Side-chain changes in a minibinder against a sigma-70-like protein

Our target is a sigma-70-like protein from Actinomycetes, or possibly one domain of it: MGKTYTVRAKRWKKGWELHIEGLGVTQVKKLTDAEAVARDYIALDLDASPQSFDLELAPDVGEDLNKEMRAARNAIDALAAAQLDAAASSRAVARRLRNEGLTGREIAVALRISPQRVSQLLKEGRSG

Our starting design is a minibinder of 84 residues: MLTKEELLEILYEIGELINEGKVEEAIKKYDMKVTPYTKDGKEYFLEINKPLEIENEGKKSKFSFKYEIVDGKPKLVQRRIIIL

Predicted structure:
Amino acid sequence: MGKTYTVRAKRWKKGWELHIEGLGVTQVKKLTDAEAVARDYIALDLDASPQSFDLELAPDVGEDLNKEMRAARNAIDALAAAQLDAAASSRAVARRLRNEGLTGREIAVALRISPQRVSQLLKEGRSG
Amino acid sequence: MLTKEELLEILYEIGELINEGKVEEAIKKYDMKVTPYTKDGKEYFLEINKPLEIENEGKKSKFSFKYEIVDGKPKLVQRRIIIL
Repeated sequence: MGKTYTVRAKRWKKGWELHIEGLGVTQVKKLTDAEAVARDYIALDLDASPQSFDLELAPDVGEDLNKEMRAARNAIDALAAAQLDAAASSRAVARRLRNEGLTGREIAVALRISPQRVSQLLKEGRSG
Repeated sequence: MLTKEELLEILYEIGELINEGKVEEAIKKYDMKVTPYTKDGKEYFLEINKPLEIENEGKKSKFSFKYEIVDGKPKLVQRRIIIL
């Protein structure tokens, strides 16, 4: 498992300073460049492939706003996880209903989803 | 001894000097040395000769700039403060 480097991006008057934990500091003008620039820095410093490690960008925009960003990101992640769980549960139930003899249309009524979605769910477990 | 803000402004200034084609000016102003980085052809490091102390940590740092020659002109690739 490769090492993950934490990159703190701190605002300053000419852009962003990137503090790469344990290695050093660099700068970018736009935060959107931060990951690529930090990855190149780490690869150069380690004399290693840019793909041989992970990096985590941690923007610092002040304590209160940092908390709000983390809360928003956590909510987004929780929604994504819940959607995956619902899809997995629906797929499992759709398969059992099919094994009980229900048609795809009957399964759609039972699960309160579209027939198109039932068809997709019954396909998703098959090897491609 | 330099504050962190002063270090960042010098780091920015040297990078801009490179992009303006003023590598020699940076060498003289900050006592720097150019070393070829031959892995990718016309790439160079511009590095400060004497490490600088960072306020509040007692550690020394080294300014290092990677640049390349594009159409006969230096172009900054990366500016670095390396913690020693």

The site has three parts. The target's strands supply Glu17 and the stretch from Leu23 to Gln27. Its loops supply Trp12 and three lysines, Lys13, Lys14 and Lys29. A helical surface adds Val37, Tyr41 and Leu44, along with the acidic Asp40 and Asp45.

However reasonable they seem, the structures and binding effects here are all computed, not measured. We compare each mutant with the best design so far, which we call the parent.

We begin with lysine in place of Arg80, on the binder's fourth strand, and the mutation is computed to be unfavorable. The positive charge survives, while arginine's broad guanidinium group goes. Neither the start nor this mutant is placed reliably on the target, so we have no contacts to explain the result.

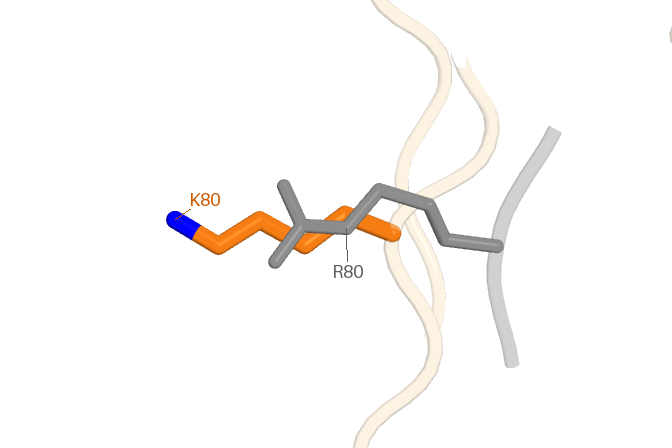
Lysine in place of binder Arg80, with the old binder laid onto the new pose, the old side chain gray and the new one orange; target residues, blue in close-ups, are too distant to appear here. The close-ups each come from a single predicted structure, whose polar contacts are dashed; some don't hold up in repeat predictions, and the text doesn't count them.

With glutamate in place of Lys59, the binder is less likely to bind, by the model. This reverses a charge in a binder loop, but the docking is still uncertain, and we cannot tie the loss to any target residue.

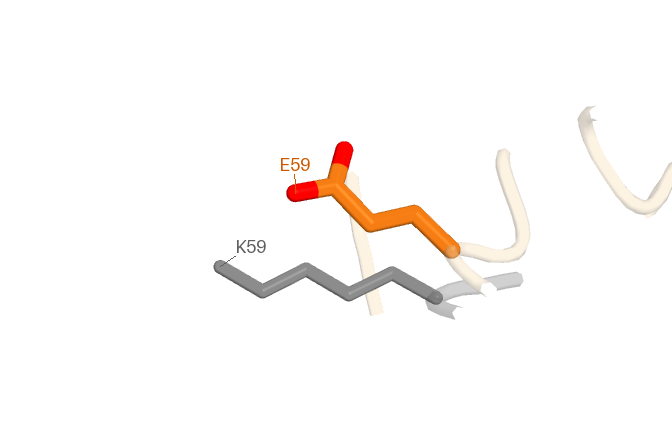
Glutamate in place of binder Lys59, with the old binder laid onto the new pose and no target residue near enough to draw.

Alanine in place of Ile83 is computed to be unfavorable. It strips most of a hydrophobic side chain from the end of the binder's fourth strand. Lost packing is a possible cause, though there is no dependable complex in which to check.

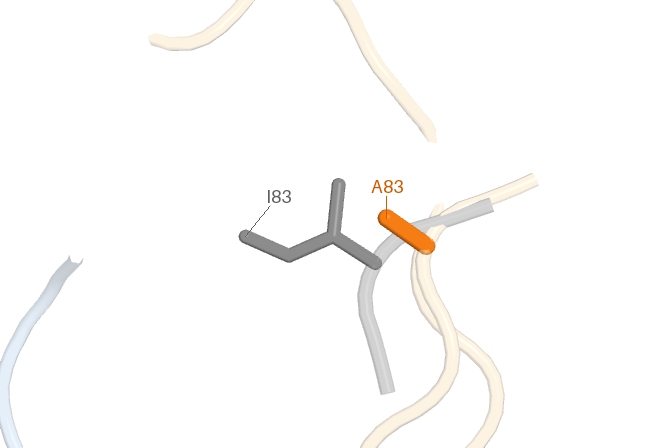
Alanine in place of binder Ile83, with the old binder overlaid on the new pose and no target residue in range.

Glutamate in place of Ile83 makes binding less likely, by the model. The arrangement stays unresolved, but a carboxylate would be a poor substitute if this position needs a nonpolar surface.

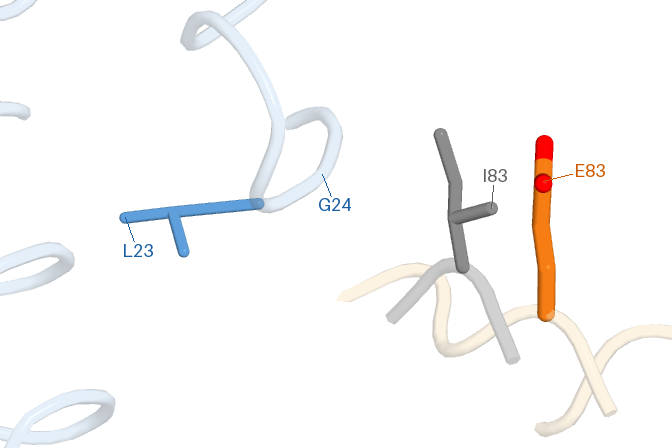
Glutamate in place of binder Ile83, beside target Leu23 and Gly24.

For threonine in place of Arg79, on the same strand, the computed effect is unfavorable. Threonine generally suits strands, yet it has neither arginine's reach nor its charge. Without a trustworthy pose we cannot say which matters.

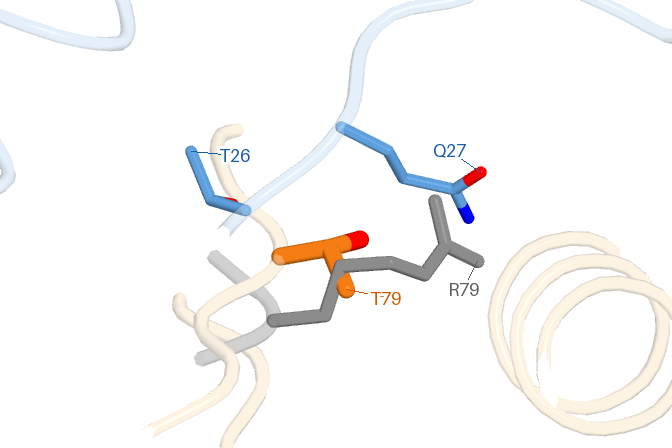
Threonine in place of binder Arg79, with target Thr26 and Gln27.

Moving to the binder's first helix, aspartate in place of Glu9 is computed to be unfavorable. Aspartate keeps the charge on a shorter arm and is less comfortable in a helix. Either could contribute, and the binder still has no settled position.

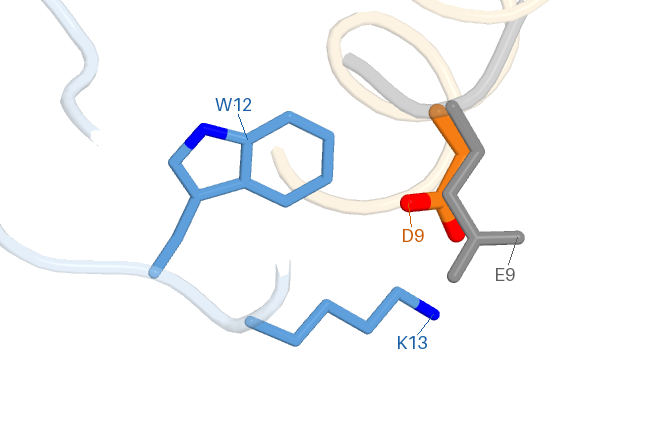
Aspartate in place of binder Glu9, with target Trp12 and Lys13.

A mutant with phenylalanine in place of Arg79 is less likely to bind, by the model. Its contacts are uncertain too, but together with threonine it suggests that neither bulk nor a liking for strands replaces arginine's long, polar side chain.

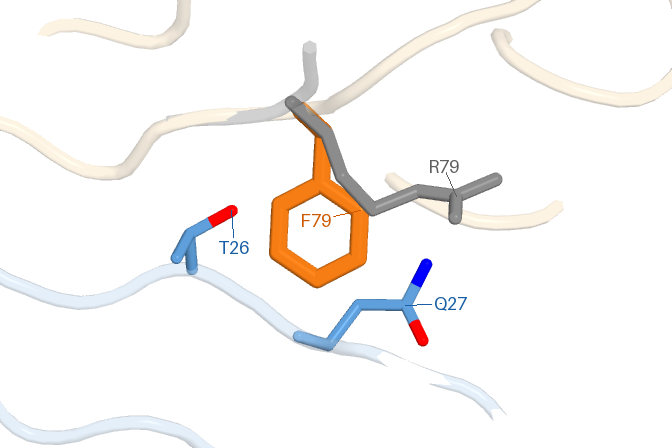
Phenylalanine in place of binder Arg79, near target Thr26 and Gln27.

Valine in place of Ile83 comes out as unfavorable in the computation. Valine is branched and nonpolar like isoleucine, only a carbon smaller, so size may count here as well as hydrophobicity. We again lack a reliable complex, and the starting design remains the parent.

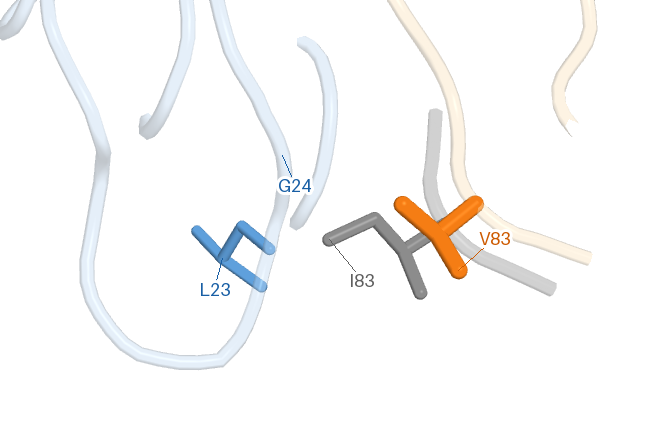
Valine in place of binder Ile83, with target Leu23 and Gly24.

Methionine in place of Leu8, in the first helix, is computed to be strongly favorable. Where the parent has no definite placement, this mutant has one. Its Met8 rests against the target's Trp12, Glu17 and Val25, and its backbone hydrogen bonds to the target's Gln27. Methionine is unbranched and flexible, and its sulfur sits well against aromatic rings, so it plausibly follows this surface in a way that forked leucine cannot. This mutant becomes the parent.

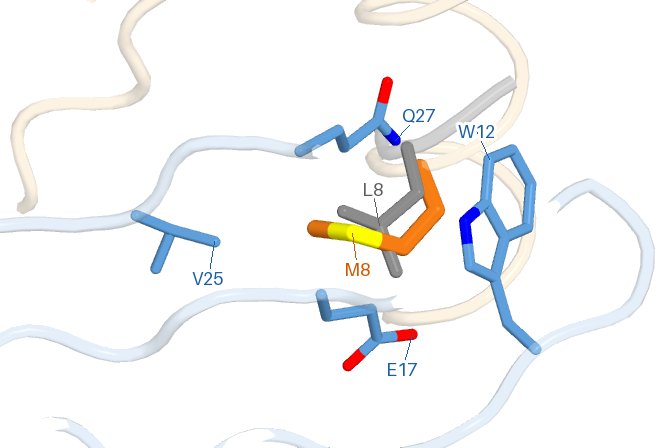
Methionine in place of binder Leu8, among target Trp12, Glu17, Val25 and Gln27.

Phenylalanine in place of Ile81 is computed to be roughly neutral. With either side chain, this fourth-strand residue bonds backbone to backbone with the target's Val25. The ring adds packing against that valine, while binder Leu11 loses touch with target Thr26. The two may cancel, or the backbone bond may be what chiefly matters. We keep isoleucine.

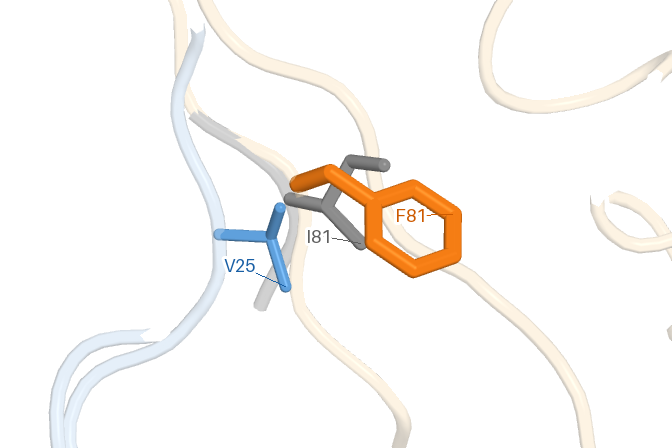
Phenylalanine in place of binder Ile81, next to target Val25.

Histidine in place of Arg79 leaves the binder far less likely to bind, by the model. In the parent, the arginine lies against the target's Gln27 and hydrogen bonds to it, while its backbone bonds to target Thr26. With histidine, the whole placement becomes uncertain. A need for a long hydrogen bond donor would account for histidine, threonine and phenylalanine alike.

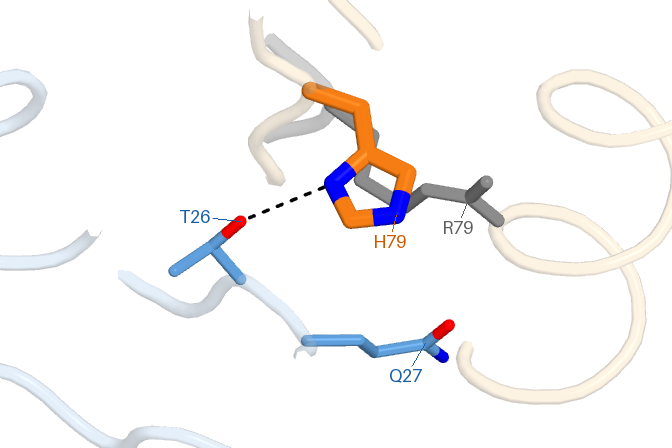
Histidine in place of binder Arg79, with target Thr26 and Gln27.

With lysine in place of Val77, predicted binding is about unchanged. Neither residue keeps up a contact with the target, which probably explains why this spot on the fourth strand tolerates a new charge. The parent stays as it is.

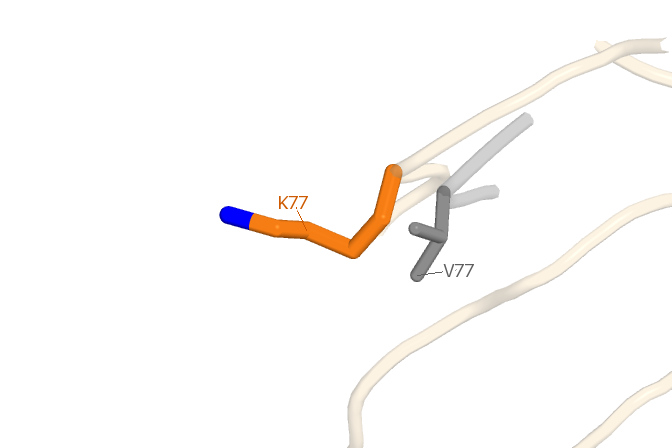
Lysine in place of binder Val77, with no target residue close enough to show.

Glutamine in place of the binder's Tyr12 is computed to be strongly unfavorable. The tyrosine, in the first helix, leans on the target's Trp12 and Lys14, and without it the binder no longer docks convincingly. An aromatic ring offers a broad face to both a tryptophan and a lysine's carbon chain, which glutamine presumably cannot match.

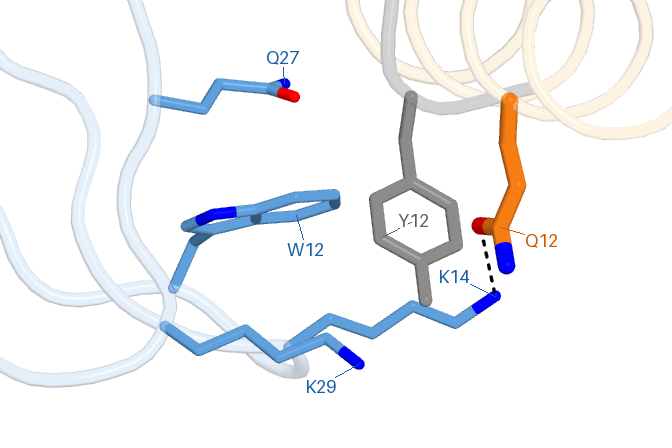
Glutamine in place of binder Tyr12, with target Trp12, Lys14, Gln27 and Lys29.

Tryptophan in place of Met8 gives a mutant far less likely to bind, by the model. Like methionine, it meets the target's Trp12, Glu17 and Val25. It also hydrogen bonds to Glu17 and trades the backbone bond to Gln27 for packing. Elsewhere, binder Glu9 gains a salt bridge to target Lys14, binder Gln78 and Arg80 bond to the target's helical backbone, and binder Leu11 parts from target Thr26. These contacts do not readily explain so large a loss. Perhaps the rigid ring changes how the helix sits. Methionine stays.

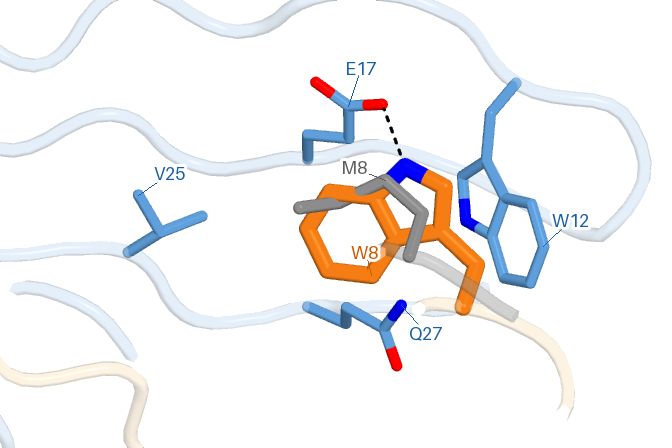
Tryptophan in place of binder Met8, among target Trp12, Glu17, Val25 and Gln27.

On the binder's third strand, alanine in place of Ser64 is computed to be unfavorable. Neither side chain consistently reaches the target, and the only contact change is a new hydrogen bond from binder Gln78 to the backbone of target Asp40. The interface leaves this result unexplained.

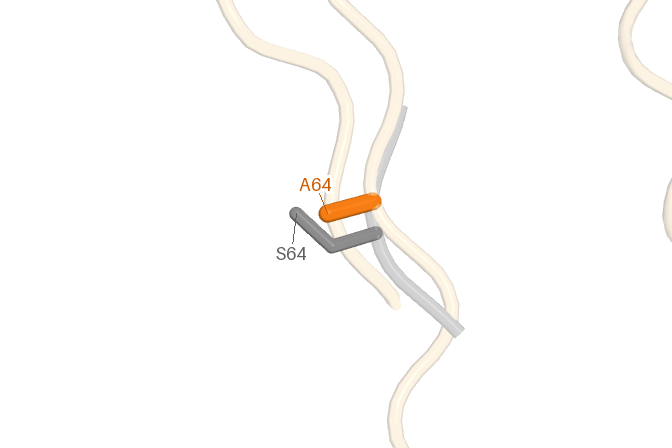
Alanine in place of binder Ser64, with no target residue within drawing distance.

Tyrosine in place of Phe45, on the second strand, lowers the modelled likelihood of binding. The phenylalanine sits against the target's Leu44. Tyrosine loses that contact, and binder Tyr37 comes away from the leucine too, although binder Glu9 now touches target Trp12. The added hydroxyl may be unwelcome in a nonpolar patch, and we retain phenylalanine.

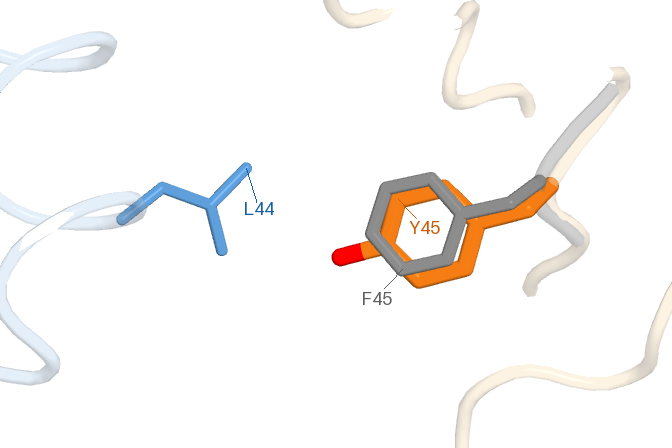
Tyrosine in place of binder Phe45, with target Leu44.

Alanine in place of Leu7, in the first helix, is computed to be favorable. This position has no lasting target contact before or after. The gains appear on the fourth strand, where binder Gln78 now hydrogen bonds to target Thr26 and the backbone of target Val37, and binder Arg80 settles against target Leu44. The effect seems indirect, with the smaller residue perhaps letting helix and sheet adjust to each other. We carry this mutation forward alongside Met8.

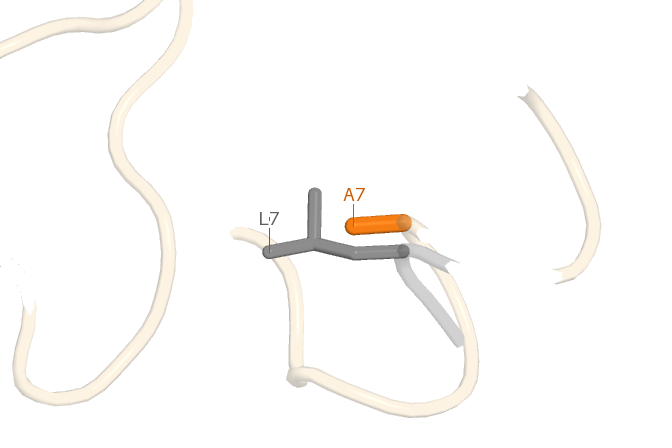
Alanine in place of binder Leu7, with no target residue near enough to appear.

Leucine in place of Tyr37, in a binder loop, is about as likely to bind as the parent, by the model. The tyrosine touches the target's Leu44 and the leucine makes no persistent contact, so that interaction looks dispensable. The mutation is not kept.

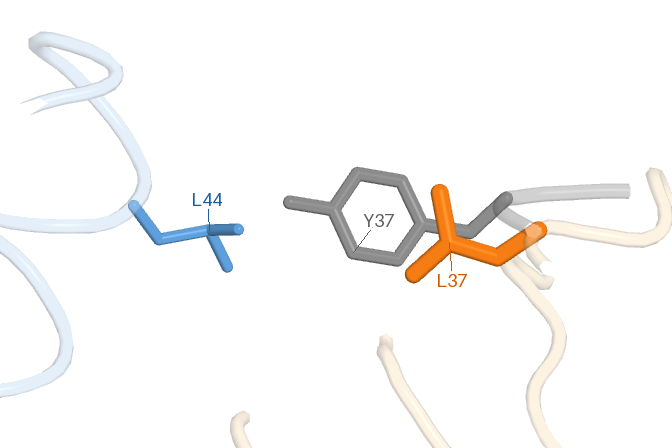
Leucine in place of binder Tyr37, with target Leu44.

The best design overall has methionine in place of Leu8 and alanine in place of Leu7, and by the model it is far more likely to bind than the start: MLTKEEAMEILYEIGELINEGKVEEAIKKYDMKVTPYTKDGKEYFLEINKPLEIENEGKKSKFSFKYEIVDGKPKLVQRRIIIL

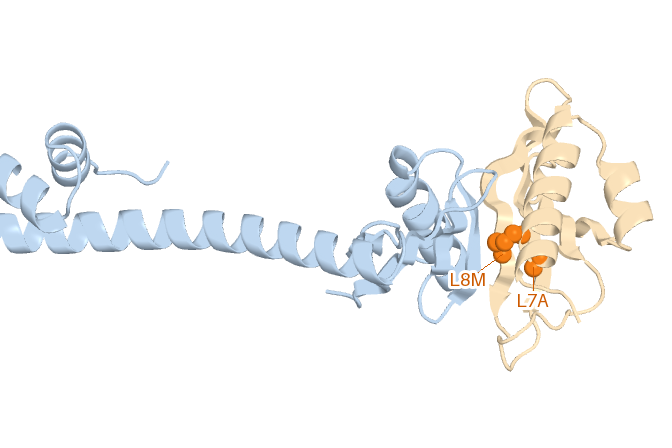
The whole final complex, with the target pale blue, the binder pale orange and the side chains that differ from the start as orange spheres.

So what does this target want from a binder? On the binder's first helix, the predictions favor a slender, flexible methionine at position 8 and an aromatic ring at position 12, both against the target's Trp12. They prefer glutamate to aspartate at position 9, which in the final complex forms a salt bridge with target Lys13, and a small alanine at position 7.

The binder's fourth strand pairs with the target's strand, joining the backbones of binder Ile81 and Ile83 to those of target Val25 and Leu23. Here the predictions favor arginine at 79 for target Gln27, arginine at 80 to cover target Tyr41 and Leu44 and pair with Asp45, and a full-sized isoleucine at 83 over target Leu23 and Gly24. Binder Gln78 adds hydrogen bonds, though no mutant tests it, and on the second strand a nonpolar phenylalanine at 45 suits target Leu44.

Binder positions 37, 77 and 81 tolerate the substitutions tried. The predictions argue against branching or a bulky ring at 8, losing the ring at 12, a hydroxyl at 45, shorter side chains at 79 or 80, and a smaller or charged residue at 83. They also prefer Lys59 and Ser64 left alone, for reasons the contacts do not reveal.